# Engineering a nanobody against ribosomal protein uL29

The target was uL29, a protein of the bacterial large ribosomal subunit. The site spanned two helices and a loop residue, with charged and polar side chains alongside hydrophobic ones.

Target sequence: MKASEARNKTVDELREELLNLRREQFNLRMQQGTGQLAKPAQVKVARRAIARIKTVLNEMAKAGNKA

Starting nanobody: QVQLQESGGGLVQAGGSLRLSCAASGRTSGIHRMGWYRQAPGKERELVATIYRIGLSEYADSVRGRFTIARDNAKNTVYLQMNSLNPEDTAVYYCNADVYNPATGSYEDYWGQGTQVTVSS

All structures and effects on binding were computed by a prediction model, not measured. Numbering is sequential along each chain. Every change was made in the nanobody, starting from the best design so far, called the parent.

1. The mutant combined Ile54 to Trp, Gly55 to Val and Ser57 to Thr in CDR2 with Tyr107 to Phe in CDR3. On the target, Ile54 had touched Lys9 and Glu17, Gly55 had grazed Glu5, Ser57 had hydrogen-bonded to Met1, and Tyr107 to Asn20, Arg23 and Glu24. Predicted affinity was essentially unchanged, and the parent stayed. Trp54 gained a backbone hydrogen bond to target Glu17, perhaps offsetting those lost at positions 57 and 107.

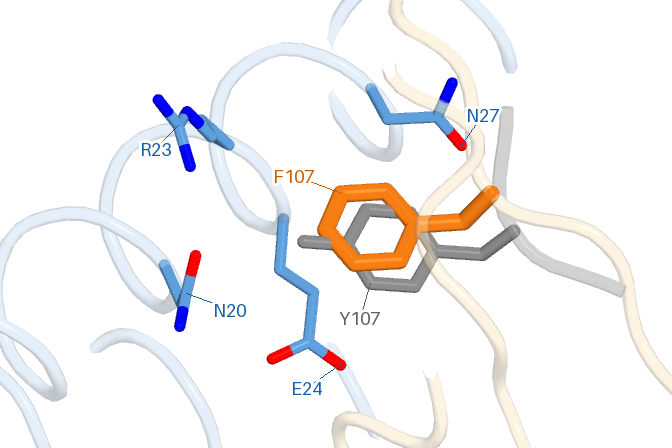
Tyr107 (gray) to Phe (orange), beside target Asn20, Arg23, Glu24 and Asn27 (blue). Each close-up shows one of several predicted models, with close polar atoms joined by dashes; the text follows the consensus of the predictions, so the two can differ.

2. Arg53 to Phe in CDR2 accompanied Asp109 to Glu in CDR3. Arg53 had brushed target Glu17, while Asp109 had formed a salt bridge with target Lys39. The mutant was less likely to bind, by the model. No reliable binding arrangement emerged, and neither change could be singled out.

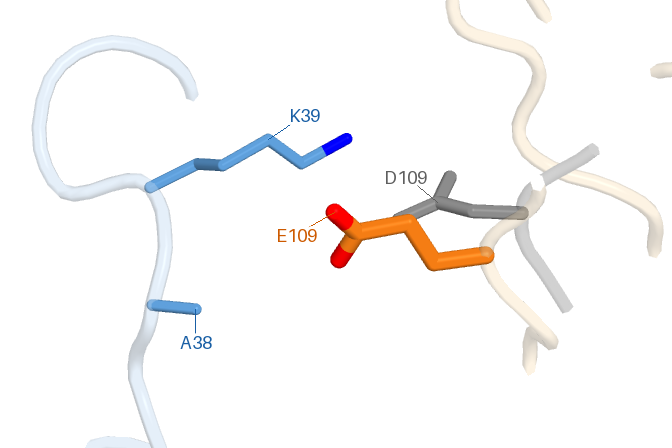
Asp109 to Glu, beside target Ala38 and Lys39.

3. Arg33 to Tyr replaced a CDR1 residue that had formed a salt bridge with target Glu24 and hydrogen-bonded to Gln42, while lying near the positive Lys39. Predicted affinity was much higher, and the mutant became the parent. Tyr33 packed against target Glu24 and Gln42 and hydrogen-bonded to Lys39, and nanobody Tyr52 gained a hydrogen bond to Gln42. Exchanging charge repulsion for ring packing and hydrogen bonding probably outweighed the lost salt bridge.

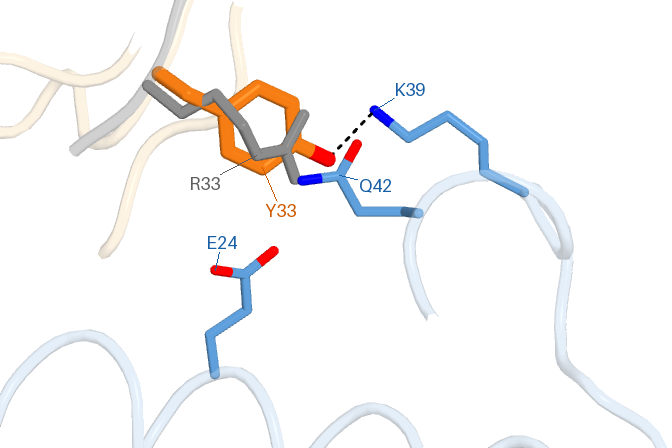
Arg33 to Tyr, beside target Glu24, Lys39 and Gln42.

4. Tyr33 to Gln, Tyr52 to Phe, Tyr100 to Phe and Tyr107 to His came together. On the target, Tyr33 had hydrogen-bonded to Lys39, Tyr52 to Glu24 and Gln42, and the other tyrosines had rested against Arg23. The changes were predicted to destabilize the complex greatly. Both phenylalanines still packed, but Gln33 and His107 made less contact, and the hydrogen bonds from positions 33 and 52 vanished, a plausible cause.

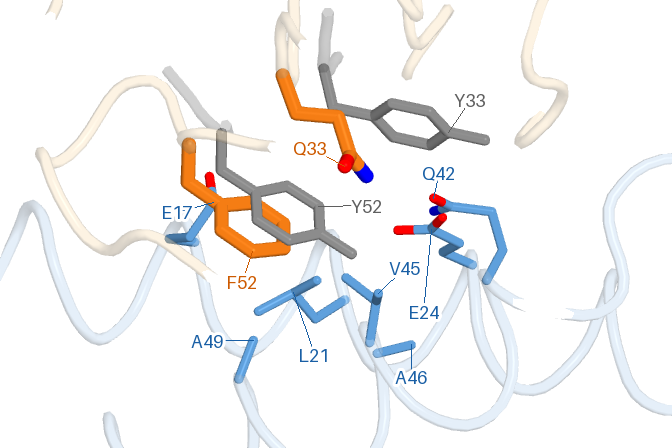
Tyr52 to Phe and Tyr33 to Gln, beside target Leu21, Glu24, Gln42 and Val45.

5. Ser57 to Glu was paired with Glu58 to Asp in CDR2. Ser57 had lacked a lasting contact, whereas Glu58 had touched target Val45 and formed a salt bridge with Arg48. This mutant was more likely to bind, by the model, and became the parent. Asp58 kept the same partners and Glu57 found none, so the contacts did not explain the gain.

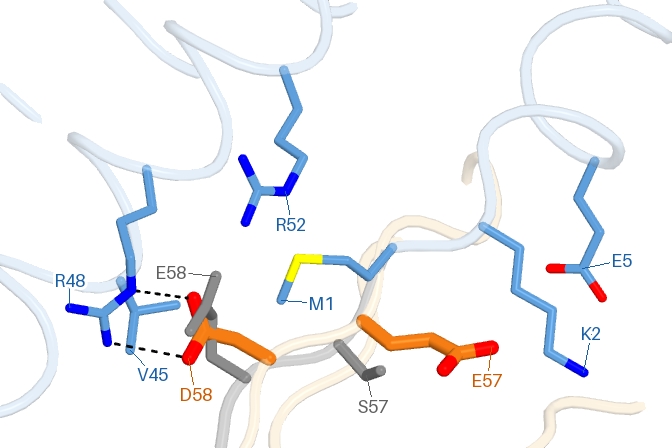
Glu58 to Asp and Ser57 to Glu, beside target Val45, Arg48 and Arg52.

6. The changes were Tyr52 to Ala, Ile54 to Val, Gly55 to Met and, in CDR3, Asn96 to Trp. On the target, Tyr52 had packed against Leu21, Glu24, Val45 and Ala49, Ile54 against Glu13, Leu14 and Glu17, and Asn96 had hydrogen-bonded to Lys39. Predicted affinity was far lower. The model could not place the mutant reliably, possibly because the ring bridging the helices was gone.

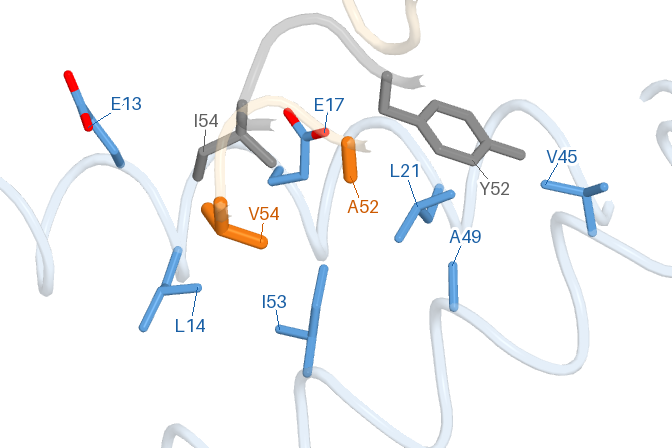
Tyr52 to Ala and Ile54 to Val, beside target Leu14, Glu17, Leu21 and Val45.

7. Ile54 to Leu, Glu57 to Thr, Asn96 to Leu and Tyr107 to Phe were combined. On the target, Ile54 had touched Glu13, Leu14 and Glu17, Asn96 had bonded to Lys39, and Tyr107 had covered Arg23, Glu24 and Asn27. The set was predicted to stabilize the complex and was carried forward. Leu54 and Phe107 preserved the packing, Leu96 lay against target Lys39, and the Thr57 backbone hydrogen-bonded to target Arg52. The new contacts may have helped, although no change was isolated.

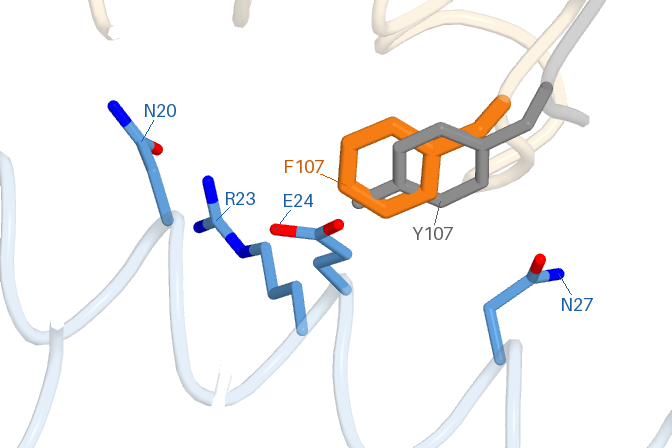
Tyr107 to Phe, beside target Asn20, Arg23, Glu24 and Asn27.

8. Arg53 to Trp altered a residue that had only skimmed target Glu17. By the model, the mutant was much less likely to bind, and its position was uncertain. So faint a contact did not explain the loss; arginine may have supported the loop or complemented nearby acidic residues.

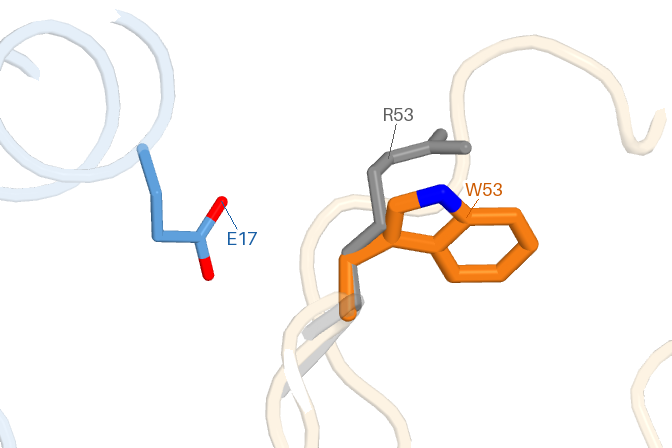
Arg53 to Trp, overlaid on the parent's pose near target Glu17.

9. Tyr33 to Leu replaced the side chain lying against target Glu24 and Gln42 and bonded to Lys39. Predicted affinity was sharply lower. Leu33 scarcely reached the target, the nanobody shifted, and its Tyr52 lost the hydrogen bond to Gln42. Being uncharged was apparently not enough at position 33.

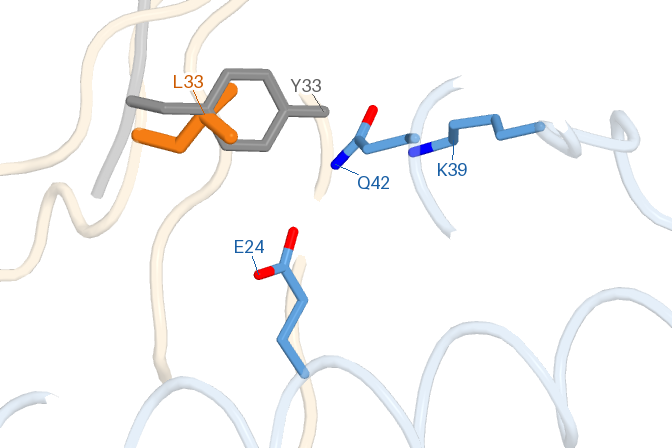
Tyr33 to Leu, beside target Glu24, Lys39 and Gln42.

10. This mutant carried Arg53 to Tyr, Leu96 to Phe, Phe107 to Ser and Asp109 to Leu. On the target, Arg53 had grazed Glu17, Leu96 and Asp109 had met Lys39, and Phe107 had covered Arg23, Glu24 and Asn27. The combination was predicted to destabilize the complex severely and gave no dependable structure. Losing the arginine, the ring or Asp109's salt bridge could each have contributed.

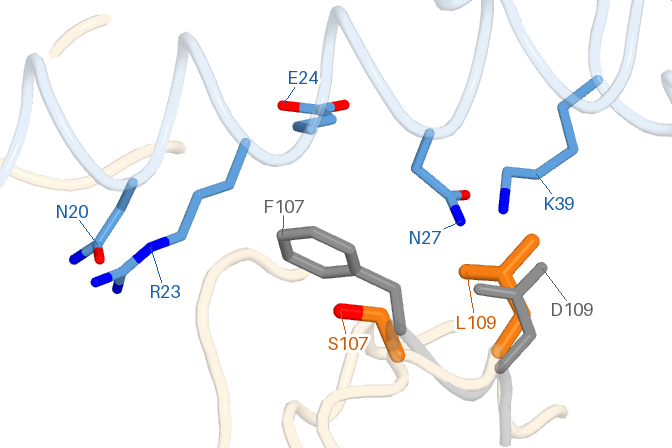
Phe107 to Ser and Asp109 to Leu, overlaid on the parent's pose near target Arg23, Glu24 and Lys39.

11. Tyr33 to Phe came with Leu56 to Tyr in CDR2. Tyr33 had hydrogen-bonded to target Lys39, and Leu56 had nestled against target Ala49, Arg52 and Ile53. Predicted affinity was much lower, with no convincing placement. The missing hydroxyl, added bulk at position 56, or both may have been responsible.

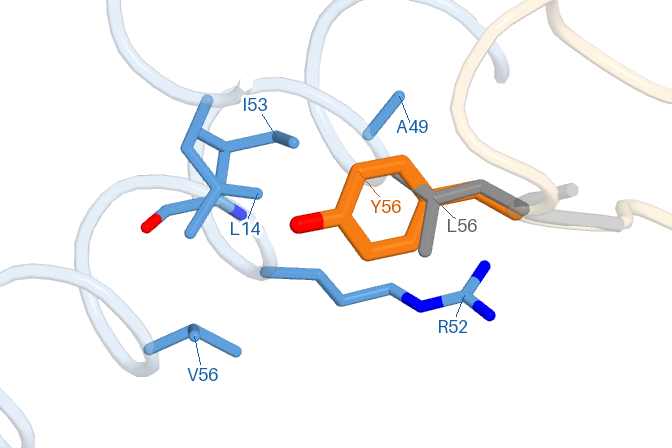
Leu56 to Tyr, overlaid on the parent's pose near target Ala49, Arg52 and Ile53.

12. Leu56 to His changed only the residue facing target Ala49, Arg52 and Ile53. The model rated this mutant far less likely to bind and could not settle its orientation. A polar ring probably suited this largely hydrophobic patch poorly.

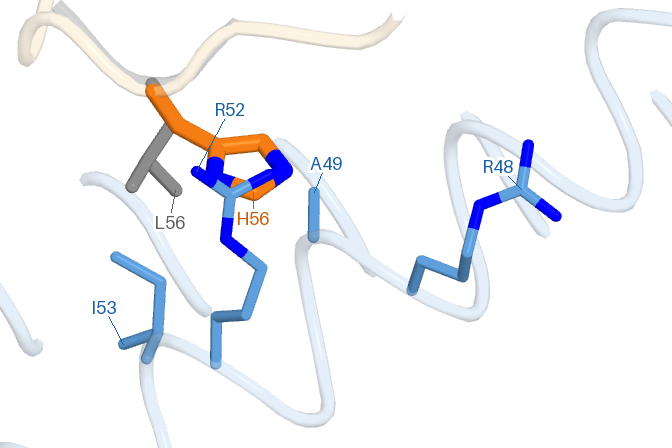
Leu56 to His, overlaid on the parent's pose near target Ala49, Arg52 and Ile53.

13. Tyr52 to Trp, Leu54 to Gly, Asp58 to Gly and Leu96 to Phe were made together. The old residues' target partners had included Leu21, Leu14, Arg48 and Lys39, respectively. Predicted affinity was far lower, and no trustworthy complex emerged. Crowding by larger rings and lost contacts at the glycines were both plausible reasons.

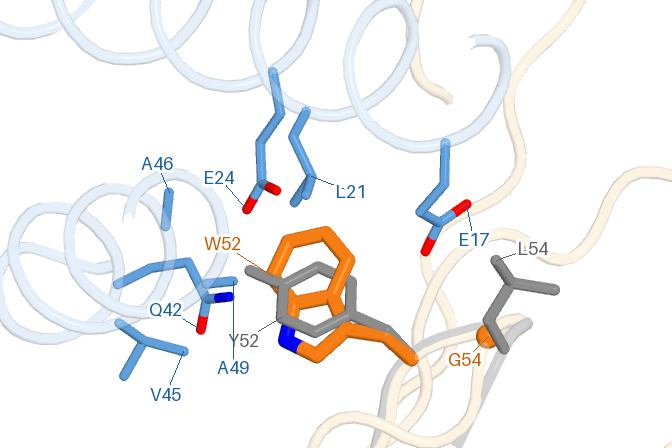
Tyr52 to Trp and Leu54 to Gly, overlaid on the parent's pose near target Glu17, Leu21 and Val45.

14. Leu96 to Phe and Tyr100 to Phe altered CDR3 residues that had touched target Lys39 and Arg23, respectively. The pair was predicted to destabilize the complex markedly. Phe100 kept its contact and nanobody Arg53 gained a salt bridge to target Glu17, but Phe96 lost hold of Lys39. This suggested a poor fit at position 96, without excluding a role for Tyr100's hydroxyl.

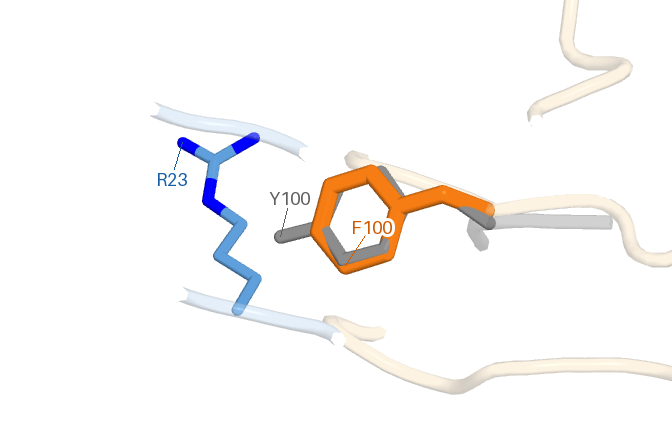
Tyr100 to Phe, beside target Arg23.

15. Leu54 to Arg replaced the side chain resting on target Glu13, Leu14 and Glu17. The mutant was much less likely to bind, by the model, and could not be positioned with confidence. Despite the glutamates, this spot seemed to favor nonpolar packing over an opposite charge.

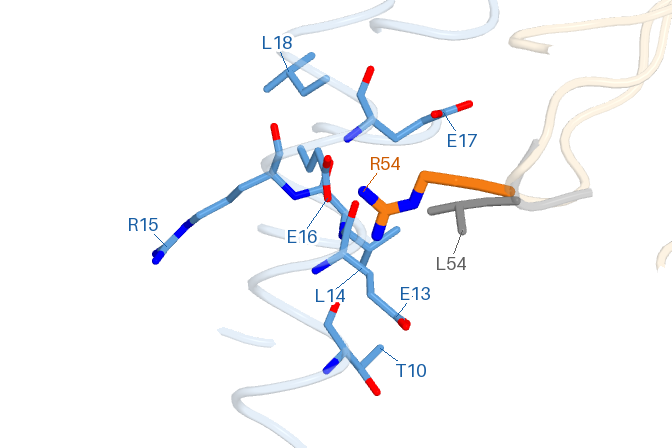
Leu54 to Arg, overlaid on the parent's pose near target Glu13, Leu14 and Glu17.

16. Tyr33 to Met and Asp109 to Glu changed residues that had both engaged target Lys39. Predicted affinity was lower. Glu109 retained the salt bridge, whereas Met33 only brushed target Glu24 and Gln42, making the lost tyrosine the likelier cause.

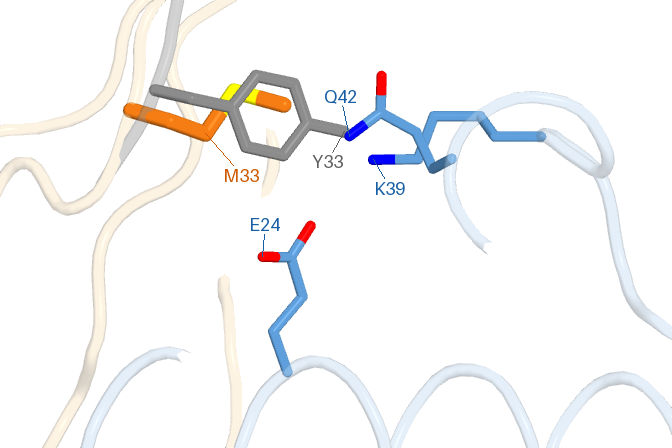
Tyr33 to Met, beside target Glu24, Lys39 and Gln42.

17. Phe107 to Lys replaced the ring lying across target Arg23, Glu24 and Asn27. The change was predicted to destabilize the complex strongly. Lys107 no longer touched Arg23, and nanobody His32 switched its hydrogen bond from target Glu24 to Glu17. Lost ring packing and repulsion from Arg23 were likely reasons.

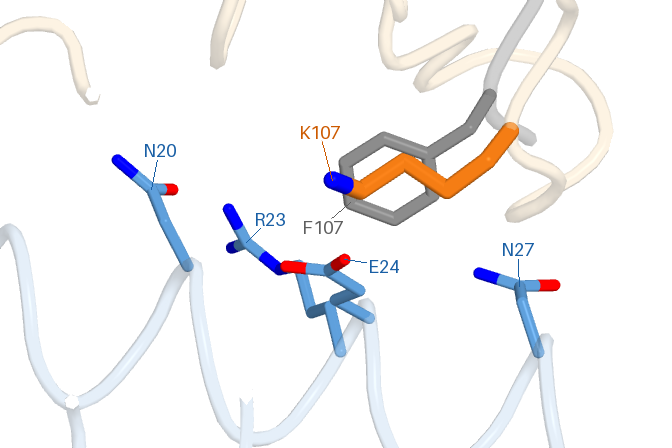
Phe107 to Lys, beside target Asn20, Arg23, Glu24 and Asn27.

The best design was mutant 7, whose predicted affinity was far higher than the starting nanobody's. Its interface was confidently modelled, and it differed from the start by Tyr33, Leu54, Thr57, Asp58, Leu96 and Phe107.

Final nanobody: QVQLQESGGGLVQAGGSLRLSCAASGRTSGIHYMGWYRQAPGKERELVATIYRLGLTDYADSVRGRFTIARDNAKNTVYLQMNSLNPEDTAVYYCLADVYNPATGSFEDYWGQGTQVTVSS

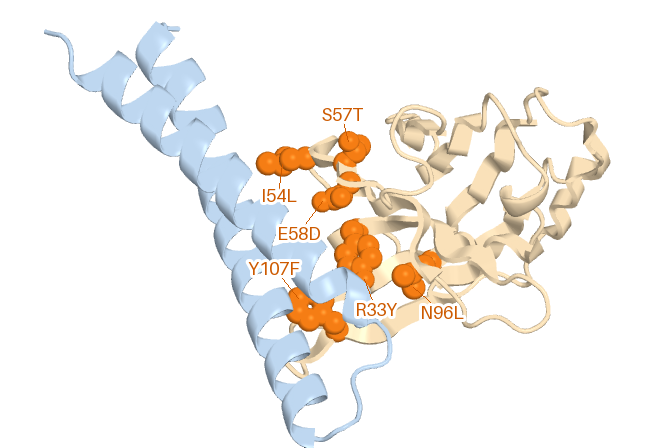
The final complex, with the target pale blue, the nanobody pale orange and the changed side chains as orange spheres.

The predictions favored a core of nanobody tyrosines, Tyr33 and Tyr52, combining packing with hydrogen bonds to target Glu24, Lys39 and Gln42. Around it they favored leucines at positions 54 and 56, against target Leu14 and Ile53, and an aromatic ring at 107, across target Arg23. The preferred design also met target Arg48 with Asp58 and target Lys39 with Leu96 and Asp109, though these were never tested singly. The predictions argued against replacing either core tyrosine, against positive charge at nanobody positions 33, 54 and 107, and against aromatic rings at 53, 56 and, less certainly, 96.